# An antibody Fv against a bacterial cupin type-2 domain-containing protein

Target sequence: MTEGAMRLQAMATLLMENDRVRVWRYDFEPGAETGWHVHGHEYVITTLTDCALVLELPDGERRESFIPSGSAYSRPKGTEHNVINGGPAPMSFVEVELKDA

Starting heavy (HC) and light (LC) chains, each numbered sequentially: VH: EVQLQESGPSLVKPSQTLSLTCSVTGDSVSKKAWSWIRKFPGNKLEYMGYINRDGTANYHPSLKSRISITRDTSKNQYYLQLNSVTTEDTATYYCARYSLKYWGQGTSVTVSS VL: DIVLTQSPATLSVTPGDSVSLSCRASQSIEDYLHWYQQKSHESPRLLIKYATESISGIPSRFSGSGSGTDFTLSINSVETEDFGMYFCQQGDGYQSTFGGGTKLEIK

All structures and binding outcomes described here came from computation, and none was measured.

## Around the target's Trp36, Pro58 and Arg63

Trial 1 paired HC R53F with LC Y50W and was predicted to be harmless, though no improvement. HC Phe53 lay against target Trp36 as the arginine had. LC Trp50 kept the tyrosine's contact with target Arg63 and also reached Leu57, but the salt bridge from LC Glu53 to target Arg63 was lost. The starting design remained the baseline.

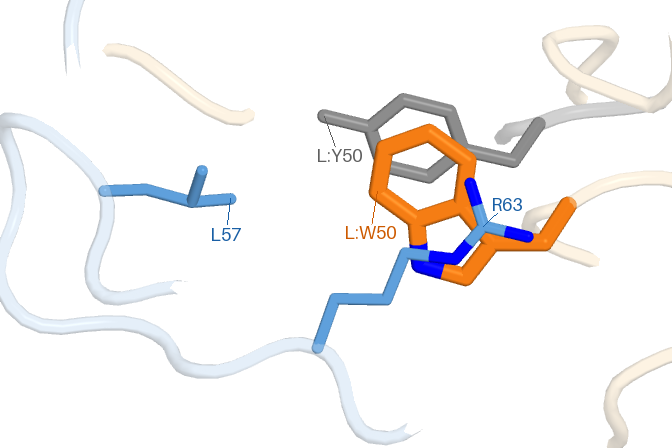
LC Y50W beside target Leu57 and Arg63, with the old side chain gray, the new one orange and target residues blue. These views use one predicted model apiece and draw its polar contacts as dashes; only those that persist from model to model count as bonds in the text.

In trial 2, HC K32Y/N58F was predicted to be helpful and became the baseline. HC Lys32 had touched target Asp59 and Gly60, and the tyrosine stayed against Asp59. HC Asn58 had no lasting contact, whereas the phenylalanine reached target Val38 and Glu80. The added ring surface may have mattered, though neither mutation was tried alone.

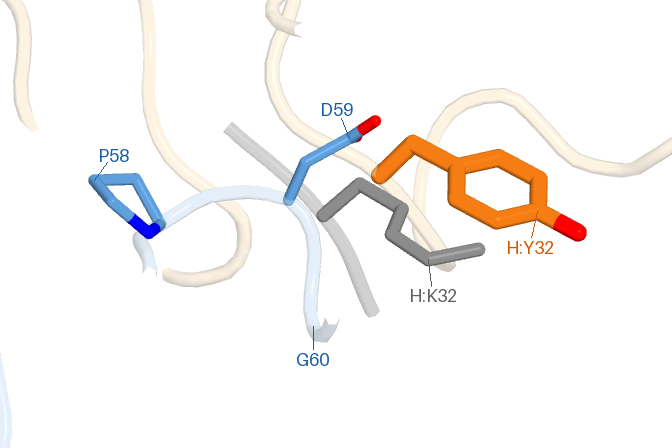
HC K32Y with target Pro58, Asp59 and Gly60.

Trial 3, HC Y98L, was predicted to be harmful and was dropped. The CDR-H3 tyrosine had covered the target's loop residues Pro58 and Asp59, while leucine reached only the proline. A broad, flat ring probably spanned this loop better than a shorter, branched side chain.

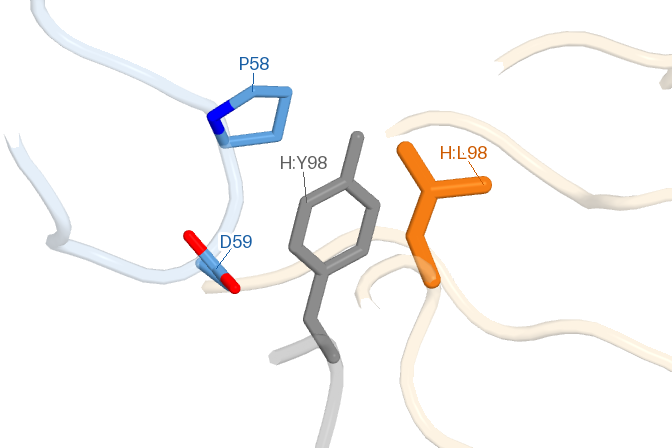
HC Y98L with target Pro58 and Asp59.

## The charged patches of the target

LC Y32E, in trial 4, was predicted to be very harmful and was discarded. This CDR-L1 tyrosine had hydrogen-bonded to target Arg63 and rested against Arg75, and with glutamate the Fv could not be placed reliably. An acid might seem a natural partner for arginines, but the ring's shape and reach apparently mattered more.

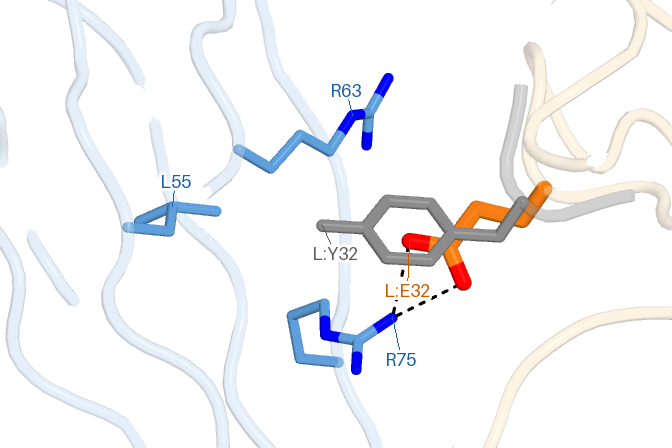
LC Y32E near target Leu55, Arg63 and Arg75.

Trial 5 introduced HC R97Y/S99N, a pair predicted to be strongly harmful and not kept. HC Arg97 had formed salt bridges with target Asp59 and Glu61, which HC Ser99 only grazed. The variant had no dependable binding geometry. Removing a positive charge from this acidic patch was a plausible cause, although the asparagine may have contributed.

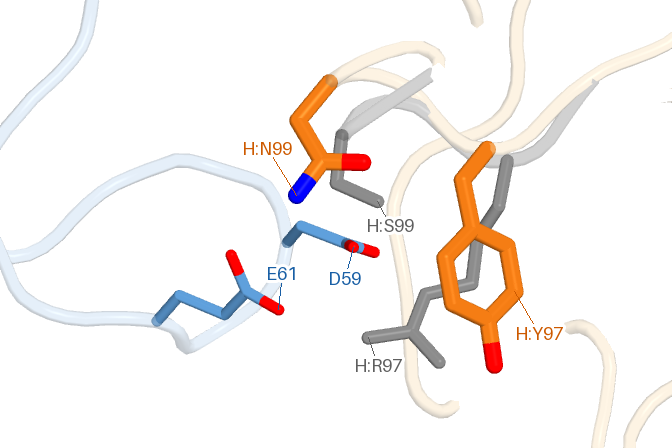
HC R97Y/S99N superposed on the baseline complex, by target Asp59 and Glu61.

For trial 6, LC E30Y/Y50D was predicted to be helpful, and the baseline took both mutations. LC Glu30 had touched only target Tyr73. The tyrosine spread across target Ile67, Pro68, Ser71 and Tyr73 and hydrogen-bonded to the backbone of Ala72, suiting a largely nonpolar surface. LC Asp50 kept the old ring's contact with target Arg63 and added a salt bridge.

The Fv also shifted, pairing HC Arg53 with target Glu80 and taking HC Phe58 away from target Val38. The gain could therefore have come from either mutation or from the new seating.

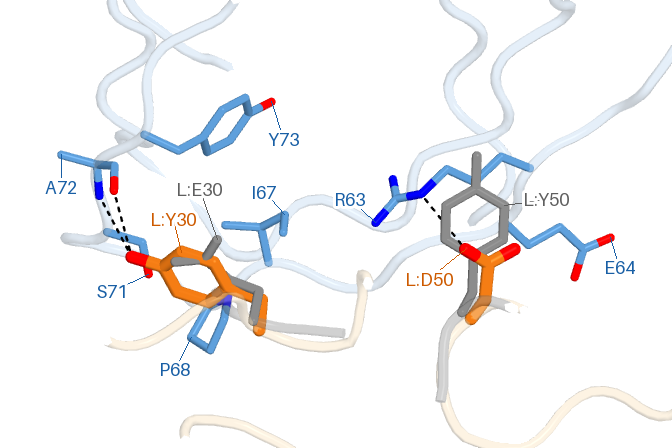
LC E30Y/Y50D, with the earlier binder superposed, by target Arg63, Ile67, Pro68, Ser71, Ala72 and Tyr73.

Trial 7 restored two starting residues with HC Y32K and LC D50Y, and was predicted to be harmful. HC Tyr32 had by now covered target Pro58, Asp59 and Gly60, but lysine touched only Asp59. LC Tyr50 met target Arg63 without the salt bridge. The Fv moved again, breaking the backbone hydrogen bond between HC Ala33 and target Pro58. The baseline stood, and the cost could not be divided between the reversions.

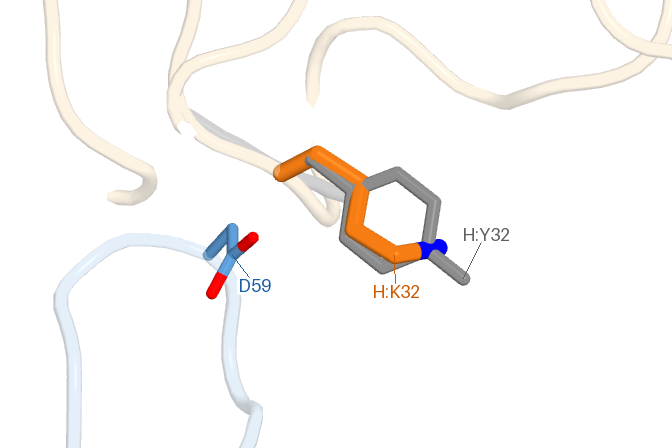
HC Y32K, with the earlier binder superposed, beside target Asp59.

## The CDR-H2 edge and the light-chain framework

HC Y50M, the sole mutation of trial 8, was predicted to be helpful and joined the baseline. The tyrosine had hydrogen-bonded to the backbone of target Gly78, whereas methionine made no persistent contact with the target. The contacts did not explain the gain, though a flexible side chain may have let its neighbors settle better.

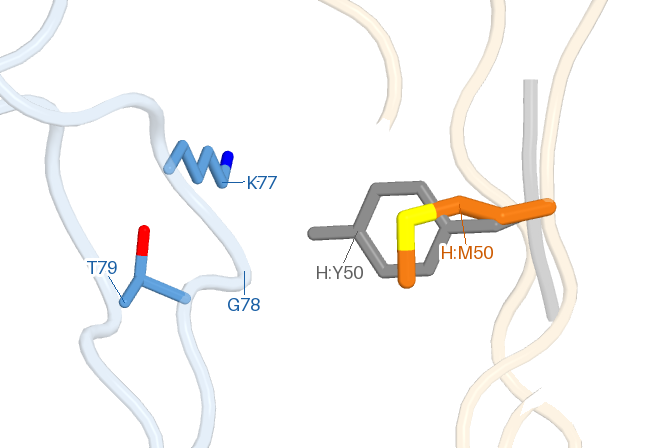
HC Y50M near target Lys77, Gly78 and Thr79.

In trial 9, the framework mutation LC K49N was predicted to be very harmful and was rejected. Lysine had hydrogen-bonded to the backbone of target Arg62, while the shorter asparagine merely brushed Arg63. Despite new contacts elsewhere, LC Asp31 and LC Asp50 both lost their salt bridges to target Arg63. The lysine seemed to help hold the light chain in register along this strand.

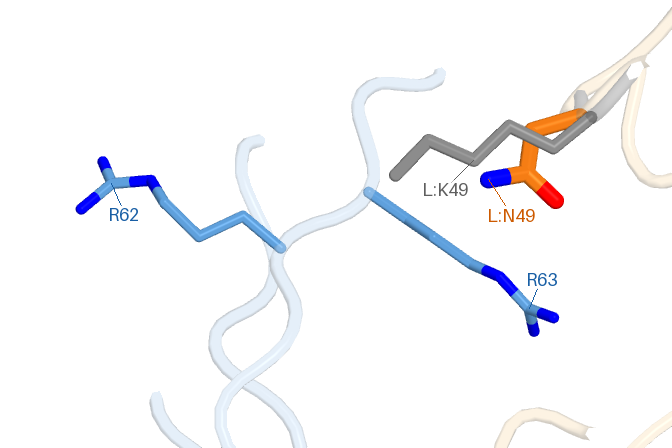
LC K49N with target Arg62 and Arg63.

Trial 10 combined HC R53A with LC Y94S and was predicted to be severely harmful, so neither was retained. HC Arg53 had lain along target Trp36 and Pro58 and formed a salt bridge with Glu80. LC Tyr94 had touched target Pro76 and hydrogen-bonded to the backbone of Lys77. With both shortened, no convincing complex emerged, presumably because too much contact surface had gone.

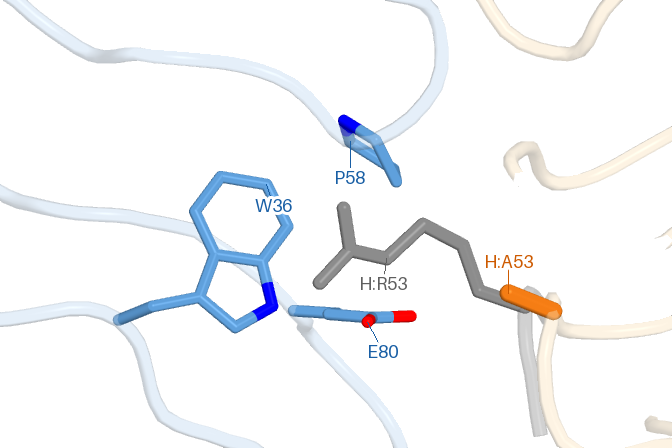
HC R53A superposed on the baseline complex, by target Trp36, Pro58 and Glu80.

## The target's Pro58–Arg63 segment and its neighbors

Trial 11 brought HC Y32L and LC D50W, together predicted to be highly harmful and set aside. They removed the ring over target Pro58, Asp59 and Gly60 and the acid paired with target Arg63, and the Fv's position became uncertain. Tryptophan at LC 50 had been tolerated in trial 1, but there it replaced a tyrosine, before the Fv had shifted.

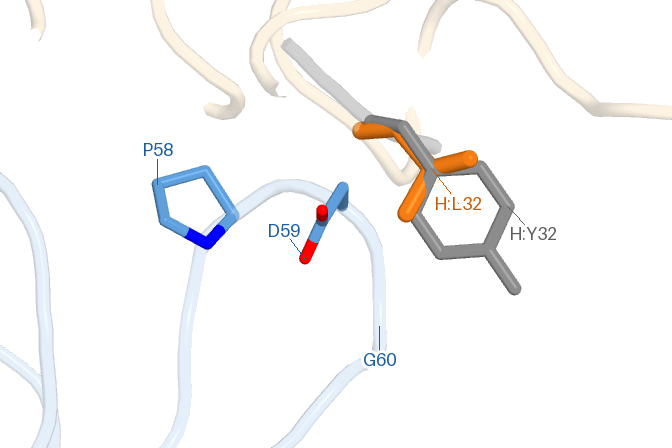
HC Y32L with target Pro58, Asp59 and Gly60.

The HC R53P/S99V pair of trial 12 was predicted to be markedly harmful and went no further. No reliable complex was modelled. Proline could not reproduce the arginine's contacts with target Trp36, Pro58 and Glu80, and may have distorted CDR-H2. Valine lacked the hydroxyl of HC Ser99, which had hydrogen-bonded to target Asp59 through both side chain and backbone. Either loss could have been responsible.

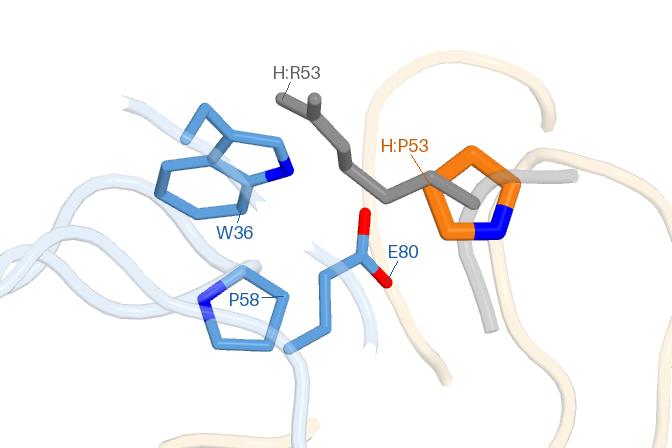
HC R53P superposed on the baseline complex, by target Trp36, Pro58 and Glu80.

In trial 13, LC H34Y/K49Y was predicted to be very harmful, leaving the baseline unchanged. LC His34 had made no regular target contact, while LC Lys49 had held the backbone of target Arg62. The variant found no well-defined placement. As in trial 9, the lysine's long, charged arm may have been missed, though the new rings could also have crowded each other.

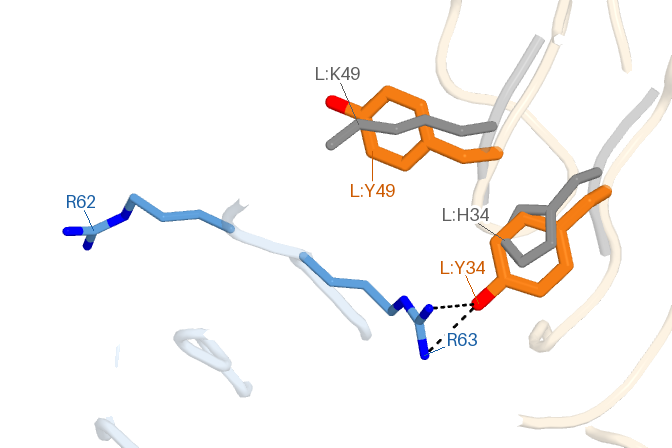
LC H34Y/K49Y near target Arg62 and Arg63.

HC Y32V/Y98R, in trial 14, was predicted to be strongly harmful and was not adopted. Both tyrosines had covered target Pro58 and Asp59. HC Val32 touched only Asp59, and HC Arg98 instead hydrogen-bonded to the backbone of target Gly78. HC Ala33 lost its hold on target Pro58, and HC Arg53 left target Trp36. The rings probably helped seat the heavy chain on this loop.

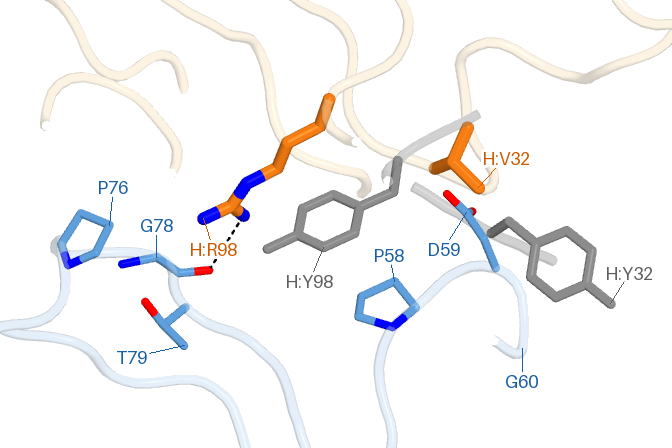
HC Y32V/Y98R with target Pro58, Asp59, Gly60, Pro76, Gly78 and Thr79.

Trial 15 made the single mutation HC N52H, which was predicted to be very harmful and was abandoned. Asparagine had hydrogen-bonded to the backbone of target Gly78, whereas histidine touched target Val38 and Glu80 and hydrogen-bonded to the latter. Meanwhile HC Arg53 left target Pro58, and LC Asp31 lost its salt bridge to target Arg63. The bulkier ring may have made its own contacts at the expense of the wider fit.

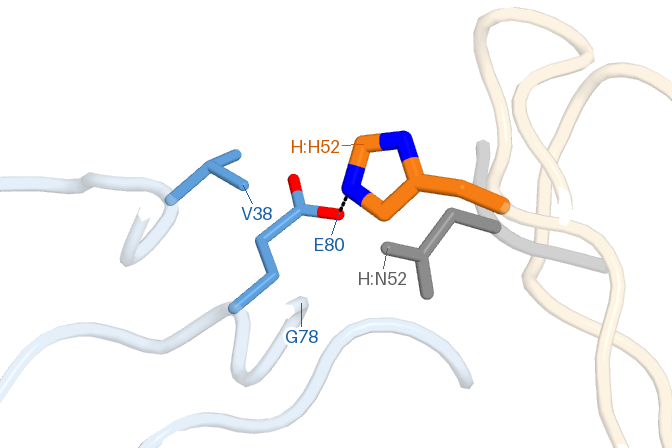
HC N52H with target Val38, Gly78 and Glu80.

In trial 16, HC R97M with LC Y94A was predicted to be severely harmful and was also dropped. Methionine still touched target Asp59 but lacked the arginine's hydrogen bond to that residue's backbone and its salt bridges to Asp59 and Glu61. LC Ala94 scarcely reached target Pro76 and lost the bond to the backbone of Lys77. The result echoed trials 5 and 10, though neither position was isolated.

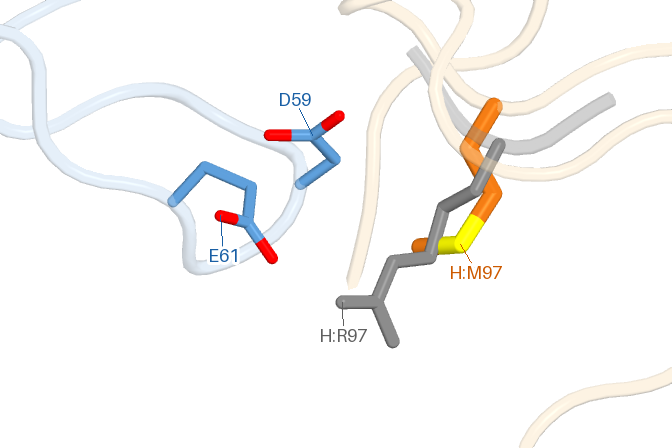
HC R97M with target Asp59 and Glu61.

## What this target wants from a binder

The best design came from trial 8 and carried HC K32Y/Y50M/N58F and LC E30Y/Y50D. It was predicted to bind far better than the start, with a confidently modelled interface.

Final sequences: VH: EVQLQESGPSLVKPSQTLSLTCSVTGDSVSKYAWSWIRKFPGNKLEYMGMINRDGTAFYHPSLKSRISITRDTSKNQYYLQLNSVTTEDTATYYCARYSLKYWGQGTSVTVSS VL: DIVLTQSPATLSVTPGDSVSLSCRASQSIYDYLHWYQQKSHESPRLLIKDATESISGIPSRFSGSGSGTDFTLSINSVETEDFGMYFCQQGDGYQSTFGGGTKLEIK

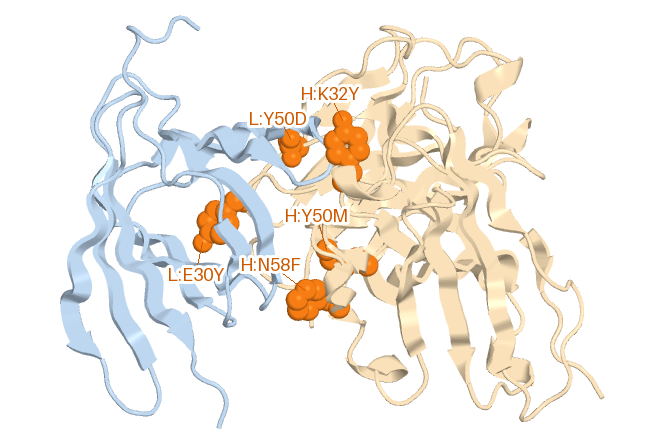
The final complex, with the target pale blue, the binder pale orange and the side chains that differ from the start as orange spheres.

The predictions favored aromatic cover over the target's Pro58 and Asp59, supplied by HC Tyr32 and HC Tyr98, with a backbone hydrogen bond from HC Ala33. The target's acidic Asp59 and Glu61 were met by the positive HC Arg97 and HC Lys101, alongside the small, polar HC Ser99. At CDR-H2, the preferred set was a compact Asn52 bonded to target Gly78, a long Arg53 spanning target Trp36 and Glu80, Phe58 against target Lys77 and Gly78, and methionine at HC 50.

On the light chain, the predictions favored acids at LC 31 and LC 50 around target Arg63, a tyrosine at LC 32 beside them, and LC Lys49 reaching the target's backbone. LC Tyr30 covered the target patch from Ile67 to Tyr73, and LC Tyr94 lay against target Pro76.

The clearest mutations to avoid, each tested alone, were LC Y32E, LC K49N, HC N52H and, less severely, HC Y98L. Pairs that removed HC Arg97 or shortened HC Arg53 or LC Tyr94 also fared badly, although that evidence was shared between mutations. Overall, the predictions favored side chains that preserved the fit of both chains, even over those that made more contacts of their own.